Edits to a nanobody directed at a LigA subunit domain-containing protein

The target was an extradiol ring-cleavage dioxygenase LigAB LigA subunit domain-containing protein from Actinomycetes.

Target sequence: MSIVGLNHLARDLEHAAGLRERFDGAPDEVLAAYTLTADECDAVRQRDAAWLLAAGMNPVALRNLMVSLGVAHDAMYPDGLLDEAAPRRGGA

Starting nanobody (VHH), numbered sequentially along the chain: EVQLVESGGGVVQPGGSLRLSCAASGFTISEHPMYWYRQAAGIERELIASIMRAGSTYYVKSVKGRFTISRDNSENTMYLQMNSLRAEDTGLYYCAKREVEYSPGTGKFLGFKVYWGQGTLVTVSS

Folding the sequences together gives this model.
């Protein structure tokens, strides 16, 4: 569906000079260049990693997207979401 | 001015149901992503559910299948229907609207301004 658009956005935010700054100042302008649904655009603007992961975004691409959007590594996901493939050690 | 008022909390037995309301003023609720959080004693607020402008919903694993988020645009109100309640659902429930903050000079992402209500208490006990 729009996963290709989300992956392109994540790649471009990581690599294109000045795009992260443009996104912060005018997110709708940047998002309009990609084929995204309204809810995908909302999730990106809101830095909603949990929604984007549930929507099928690749976890590596999602992590790169969140870093590019200025989200600190320790604040990216609800408890356990970032490490859903990693086993919990002895507790929840 | 943005205001959110939660209501509908109460005391119920395990297996029971409650419907929480979040009445919004100062903005149109259907034009923004909206969120439900909860806070158990001694724990930070945790996101439990969200609804995006076009109606897509998200639920954390612990409530998925038991809780349903919805909204009534004519009442400018969001709801959380909570079924099959468990003791671990006990806590203070908040609705939230989040606004992204940017630096005025550079446009750099600074974080969120989160508008909270005062919360509504849900107690699940025998």
């Amino acid at each position: 569906m729009s996963i290709v658009g989300l992956n392109h956005l994540a790649r471009d935010l990581e690599h294109a000079a000045g795009l992260r700054e443009r996104f912060d100042g005018a997110p709708d302008e940047v998002l309009a260049a990609y084929t995204l649904t309204a809810d995908e655009c909302d999730a990106v603007r809101q830095r909603d990693a949990a929604w984007l992961l549930a929507a099928g975004m690749n976890p590596v691409a999602l992590r790169n997207l969140m870093v590019s959007l200025g989200v600190a590594h320790d604040a990216m996901y609800p408890d356990g979401l970032l490490d859903e493939a990693a086993p919990r050690r002895g507790g929840a | 001015e943005v205001q959110l008022v939660e209501s509908g909390g109460g005391v119920v037995q395990p297996g029971g149901s409650l419907r929480l309301s979040c009445a919004a003023s100062g903005f149109t609720i259907s034009e923004h992503p909206m969120y439900w959080y909860r806070q158990a004693a001694g724990i930070e607020r945790e996101l439990i559910a969200s609804i995006m402008r076009a109606g897509s919903t998200y639920y954390v694993k612990s409530v998925k299948g038991r809780f349903t988020i919805s909204r009534d645009n004519s009442e400018n109100t969001m709801y959380l229907q909570m079924n099959s309640l468990r003791a671990e659902d006990t806590g203070l429930y908040y609705c939230a609207k989040r606004e992204v903050e940017y630096s005025p000079g550079t446009g750099k992402f600074l974080g969120f301004k989160v508008y909270w209500g005062q919360g509504t208490l849900v107690t699940v006990s025998s």

Every structure and binding outcome described here came from computation, and none from measurement.

Trial 1. F109N, in CDR3 of the binder, was predicted to be neutral, and the starting design remained the running best. F109 had rested against target R47 and G70 and made a backbone hydrogen bond to D24, whereas asparagine held no lasting contact. The contacts did not explain why this loss was tolerated.

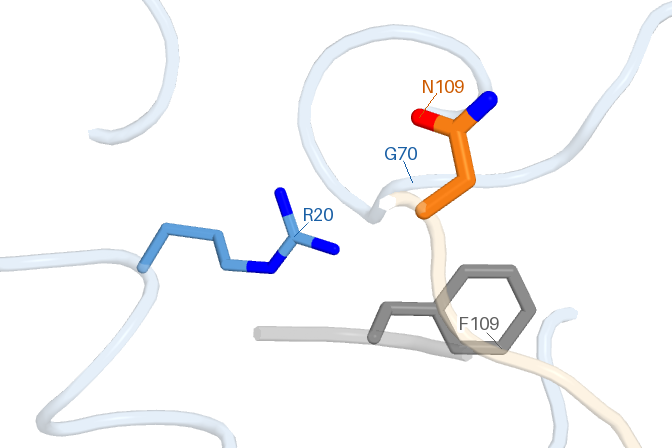
F109N near target R20 and G70, with the old binder overlaid on the new pose, the old side chain gray, the new one orange and target residues blue. Dashes in these pictures mark polar contacts in a single prediction; the text counts only contacts that most of the models share.

Trial 2. With M52Y in CDR2, predicted affinity was much higher, and this variant became the running best. Methionine had lain against target D39, A43, D48 and W51. Tyrosine kept these partners, reached D42 and formed a hydrogen bond to D48, while binder R53 lost its packing against D42 and gained a backbone bond to D39. A broad ring tipped with a hydroxyl appeared to suit this mixed aromatic and acidic surface.

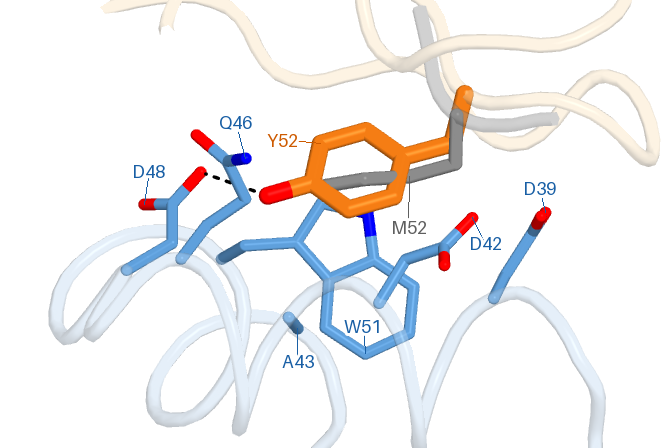
M52Y among target D39, D42, A43, Q46, D48 and W51.

Trial 3. Y52M together with G105Y in CDR3 ranked far worse than the running best. The pose shifted, and position 52 lost its contact with target D42 and its bond to D48. Position 105 had no stable contact in either form. Given trial 2, the return to methionine was the likely cause.

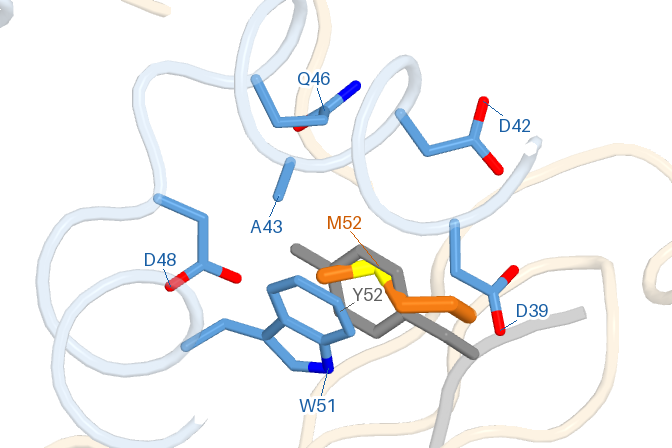
Y52M beside target D39, D42, D48 and W51.

Trial 4. Computed binding went down sharply with Y52L. Leucine still touched target D39, D42 and W51 but no longer reached A43 or D48, and it had no polar group to offer a carboxylate. New contacts from binder R53 and F109 evidently did not compensate.

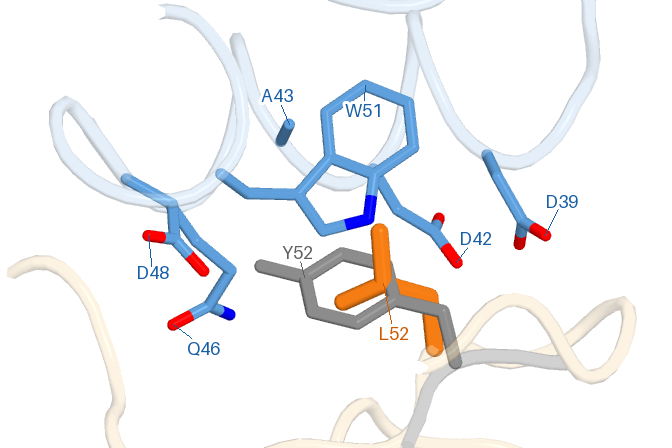
Y52L with target D39, A43, D48 and W51.

Trial 5. The CDR3 edits E101L and F112W were predicted to be beneficial, and both entered the running best. F112 had leaned on target Q46 and R47; tryptophan lay against R47 and V71 and hydrogen-bonded to the Q46 backbone. Binder V100 and F109 also gained contacts with Q46 and V71, respectively. The larger ring and its NH donor offered a plausible explanation, but E101L removed a negative charge facing an acidic target and may have helped without steadily touching it.

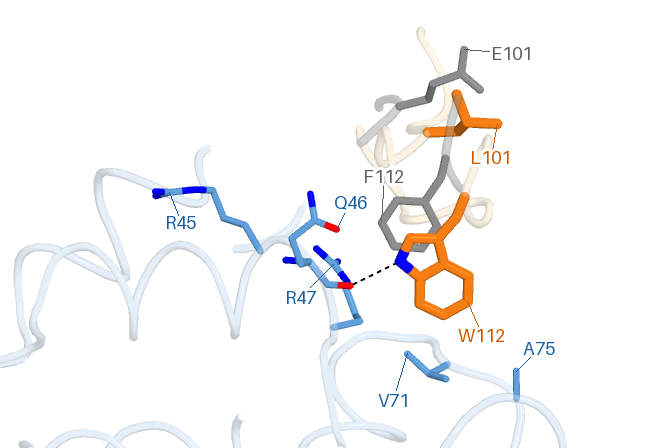
F112W and E101L near target Q46, R47 and V71.

Trial 6. Y52A combined with Y102F in CDR3 was expected to give a weaker binder. Alanine retained only the contact with target D39, and F102, lacking the hydroxyl, lost the hydrogen bond to target R47 and merely grazed it and target R45. Binder R53 and R98 also lost hydrogen bonds. The two edits' contributions could not be separated.

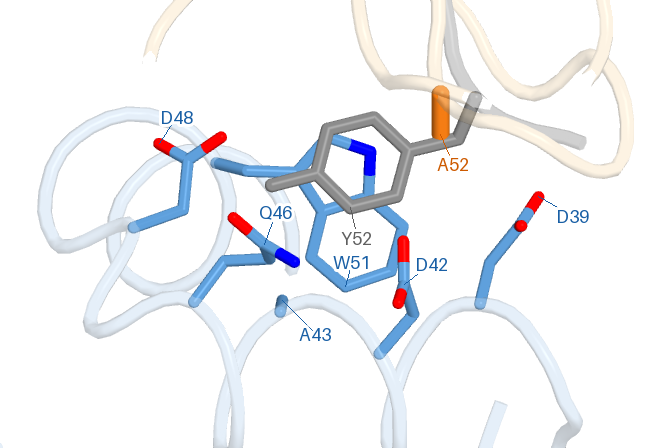
Y52A amid target D39, D42, D48 and W51.

Trial 7. K108R in CDR3 left predicted affinity essentially unchanged and was not kept. Both side chains only brushed target D24, so exchanging one positive residue for another altered little.

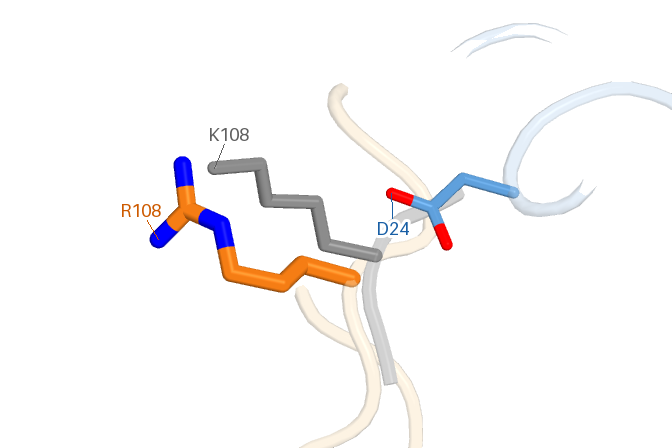
K108R beside target D24.

Trial 8. Y52T was predicted to be strongly deleterious. Threonine hydrogen-bonded to target D39 and touched W51 but gave up D42, A43 and D48. The pose moved, and binder R53, A54 and S56 all lost their backbone bonds to D39, suggesting that the short, branched residue disturbed the seating of CDR2.

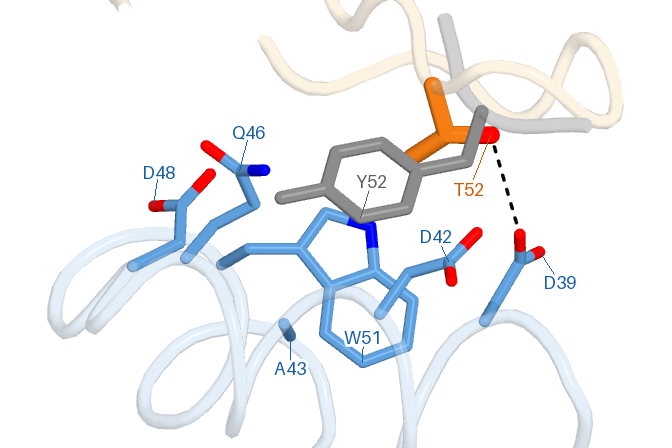
Y52T near target D39, A43, D48 and W51.

Trial 9. F109N, now made in the updated running best, ranked worse. Phenylalanine had covered target R47, G70 and V71, whereas asparagine scarcely reached G70. The pose shifted, binder V100 lost its contact with target Q46, and W112 lost its bond to the Q46 backbone. The contrast with trial 1 suggested that F109 mattered more once the neighbouring CDR3 contacts had formed.

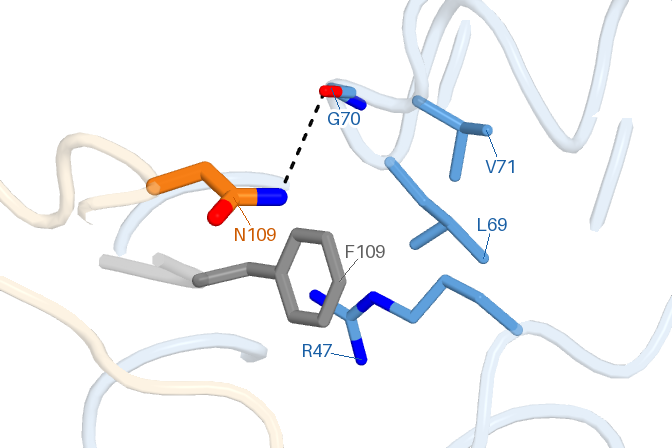
F109N with target R47, L69, G70 and V71.

Trial 10. Predicted affinity was lower with S50G in CDR2. Serine had only lightly touched target W51, and glycine made no persistent contact. However, binder R53 and R98 lost backbone bonds to target D39 and Q46, respectively, and S56 traded its packing against W51 for a hydrogen bond. Glycine's flexibility may have loosened the loop.

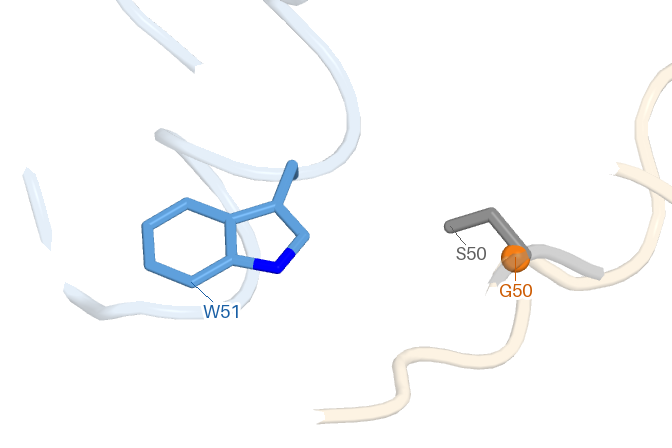
S50G next to target W51.

Trial 11. S56W in CDR2 was expected to make a much weaker binder. Serine had bonded to target D39 through both side chain and backbone. Tryptophan abandoned D39 and lay against target W51 and A54, while binder Y52 lost touch with D42 and A43. Added hydrophobic surface seemed a poor substitute for a compact polar fit.

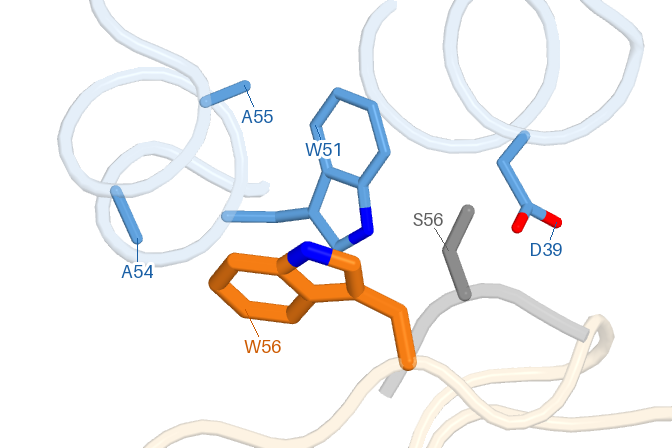
S56W near target D39, W51, A54 and A55.

Trial 12. Y52F sent computed binding steeply down. Phenylalanine touched the same target residues as tyrosine, and only the hydrogen bond to D48 disappeared. Because the edit removed just the hydroxyl, it gave the clearest indication that this bond was central to the value of Y52.

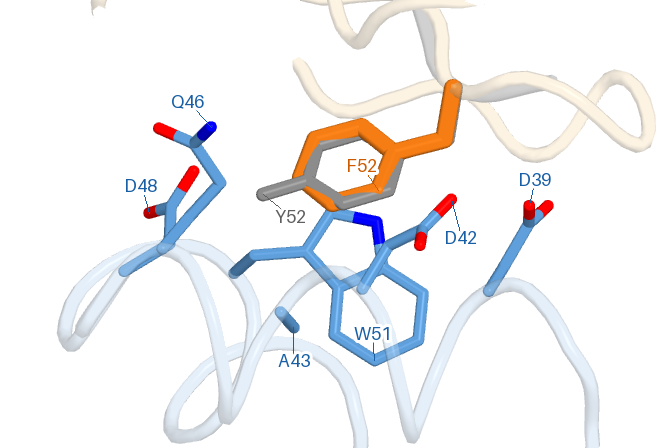
Y52F among target D39, D42, D48 and W51.

Trial 13. Y102R ranked better and was carried into the running best. Tyrosine had hydrogen-bonded to target R47; arginine instead bonded to the D24 backbone and rested against P27. Binder T106 also gained a backbone-to-backbone bond with target G25. The long, flexible donor probably helped anchor CDR3 on this patch, although no salt bridge appeared.

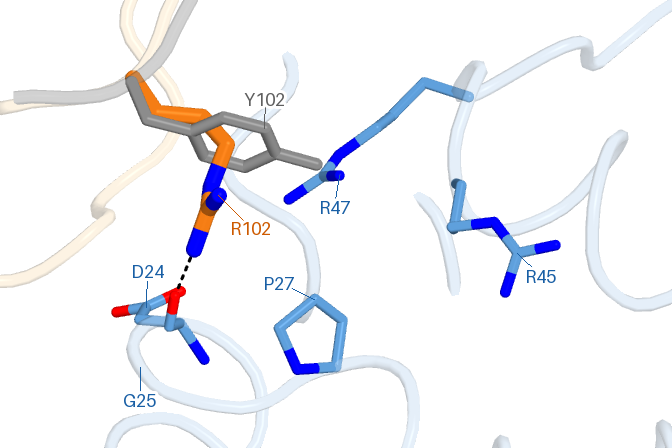
Y102R with target D24, G25, P27 and R47.

Trial 14. Predicted affinity was far lower with Y52Q and W112F together. Glutamine preserved the bond to target D48 but lost D42 and A43, and phenylalanine lost the bond to the Q46 backbone. Binder Y35, R53 and R98 also shed hydrogen bonds. Keeping the D48 bond was thus insufficient here, though neither edit could be blamed alone.

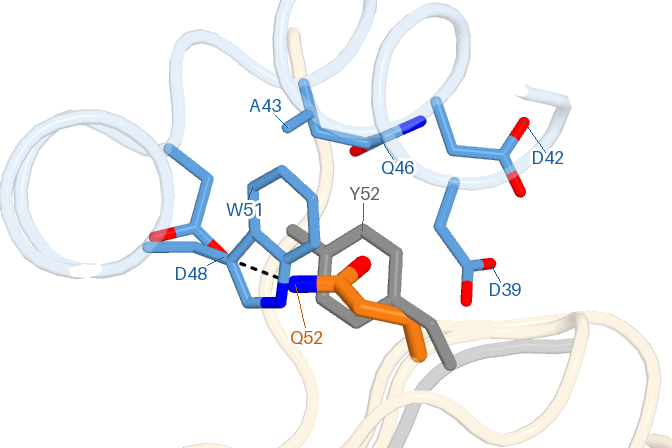
Y52Q beside target D42, A43, D48 and W51.

Trial 15. R53Y in CDR2, paired with G107H in CDR3, was predicted to be highly deleterious. Arginine's salt bridge to target D42 and backbone bond to D39 gave way to a contact with A38. Histidine met target D24 more fully than glycine had, but binder R102 left P27 and approached the like-charged target R47. The lost salt bridge was a plausible cause, though it was not isolated.

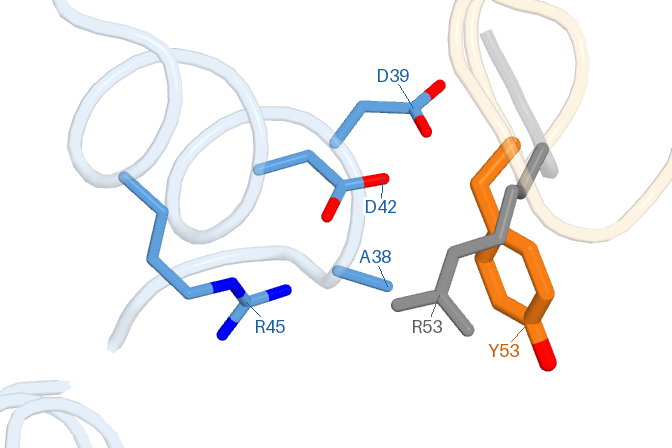
R53Y near target A38, D39, D42 and R45.

Trial 16. K113Y in CDR3 ranked about level with the running best and was not retained. Neither residue engaged the target consistently, which fitted the neutral outcome.

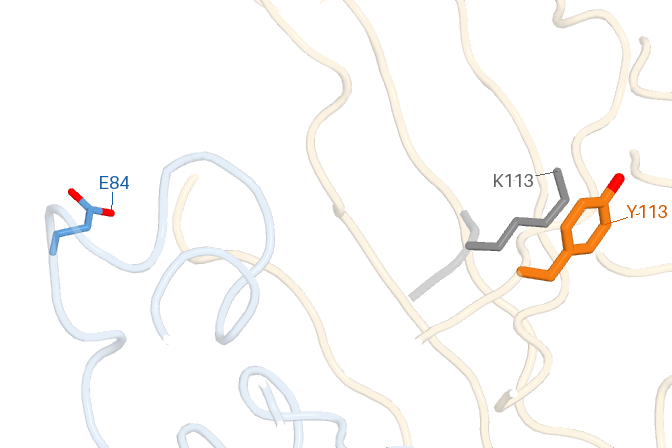
K113Y shown with target E84.

Trial 17. Computed binding went down markedly with S56R and W112V. Arginine kept the backbone bond to target D39 but, despite its complementary charge, lost the side-chain bond as well as the W51 contact. Valine only skimmed target Q46, giving up tryptophan's hydrogen bond and its contacts with R47 and V71. Either edit could have contributed.

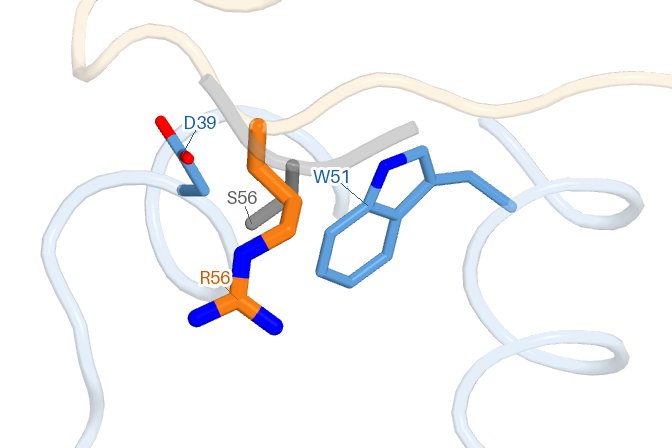
S56R beside target D39 and W51.

Trial 18. Y58P in CDR2 with R98D in CDR3 ranked far worse. Y58 had lain against target A50, W51 and A54, and R98 had hydrogen-bonded to Q46. The variant could not be placed reliably on the target, so its contacts were unknown. Proline may have distorted the backbone, and aspartate may have been repelled by the acidic surface.

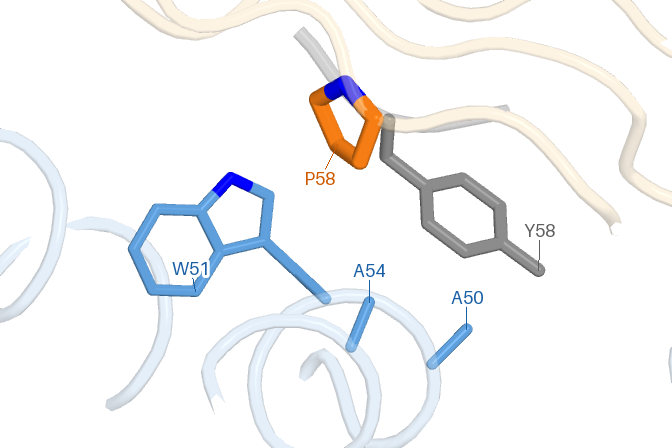
Y58P near target A50, W51 and A54, with the variant overlaid on the earlier design's pose.

The overall best design came from trial 13. It carried M52Y, E101L, Y102R and F112W, ranked far better than the start and had a confidently predicted interface.

Final sequence: EVQLVESGGGVVQPGGSLRLSCAASGFTISEHPMYWYRQAAGIERELIASIYRAGSTYYVKSVKGRFTISRDNSENTMYLQMNSLRAEDTGLYYCAKREVLRSPGTGKFLGWKVYWGQGTLVTVSS

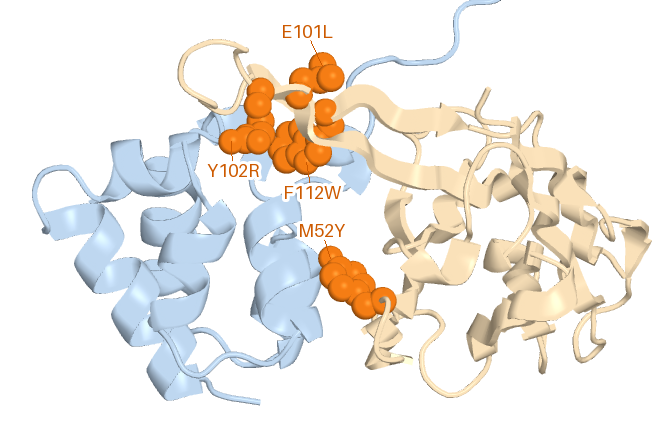
The whole final complex, with the target pale blue, the binder pale orange and side chains that differ from the start as orange spheres.

The predictions favored a CDR2 fitted to the target's acidic D39, D42 and D48 and to nearby W51. Binder position 52 called for tyrosine, whose ring spanned this patch and whose hydroxyl bonded to D48. Small, polar serine was preferred at 56, where it bonded to D39, and serine was preferred to glycine at 50. Arginine at 53 and tyrosine at 58 completed this face, although both were tested only in paired edits.

In CDR3, the predictions favored arginine at 102 against target D24 and P27, and phenylalanine at 109 over R47, G70 and V71. Paired edits also supported tryptophan at 112 and arginine at 98, both hydrogen-bonded to target Q46. Binder positions 108 and 113 tolerated the edits tried. The computed results argued against removing the hydroxyl or ring at 52, adding bulk at 56, placing glycine at 50, shrinking the aromatic residues at 109 and 112, or giving up the hydrogen bonds to target D39 and Q46.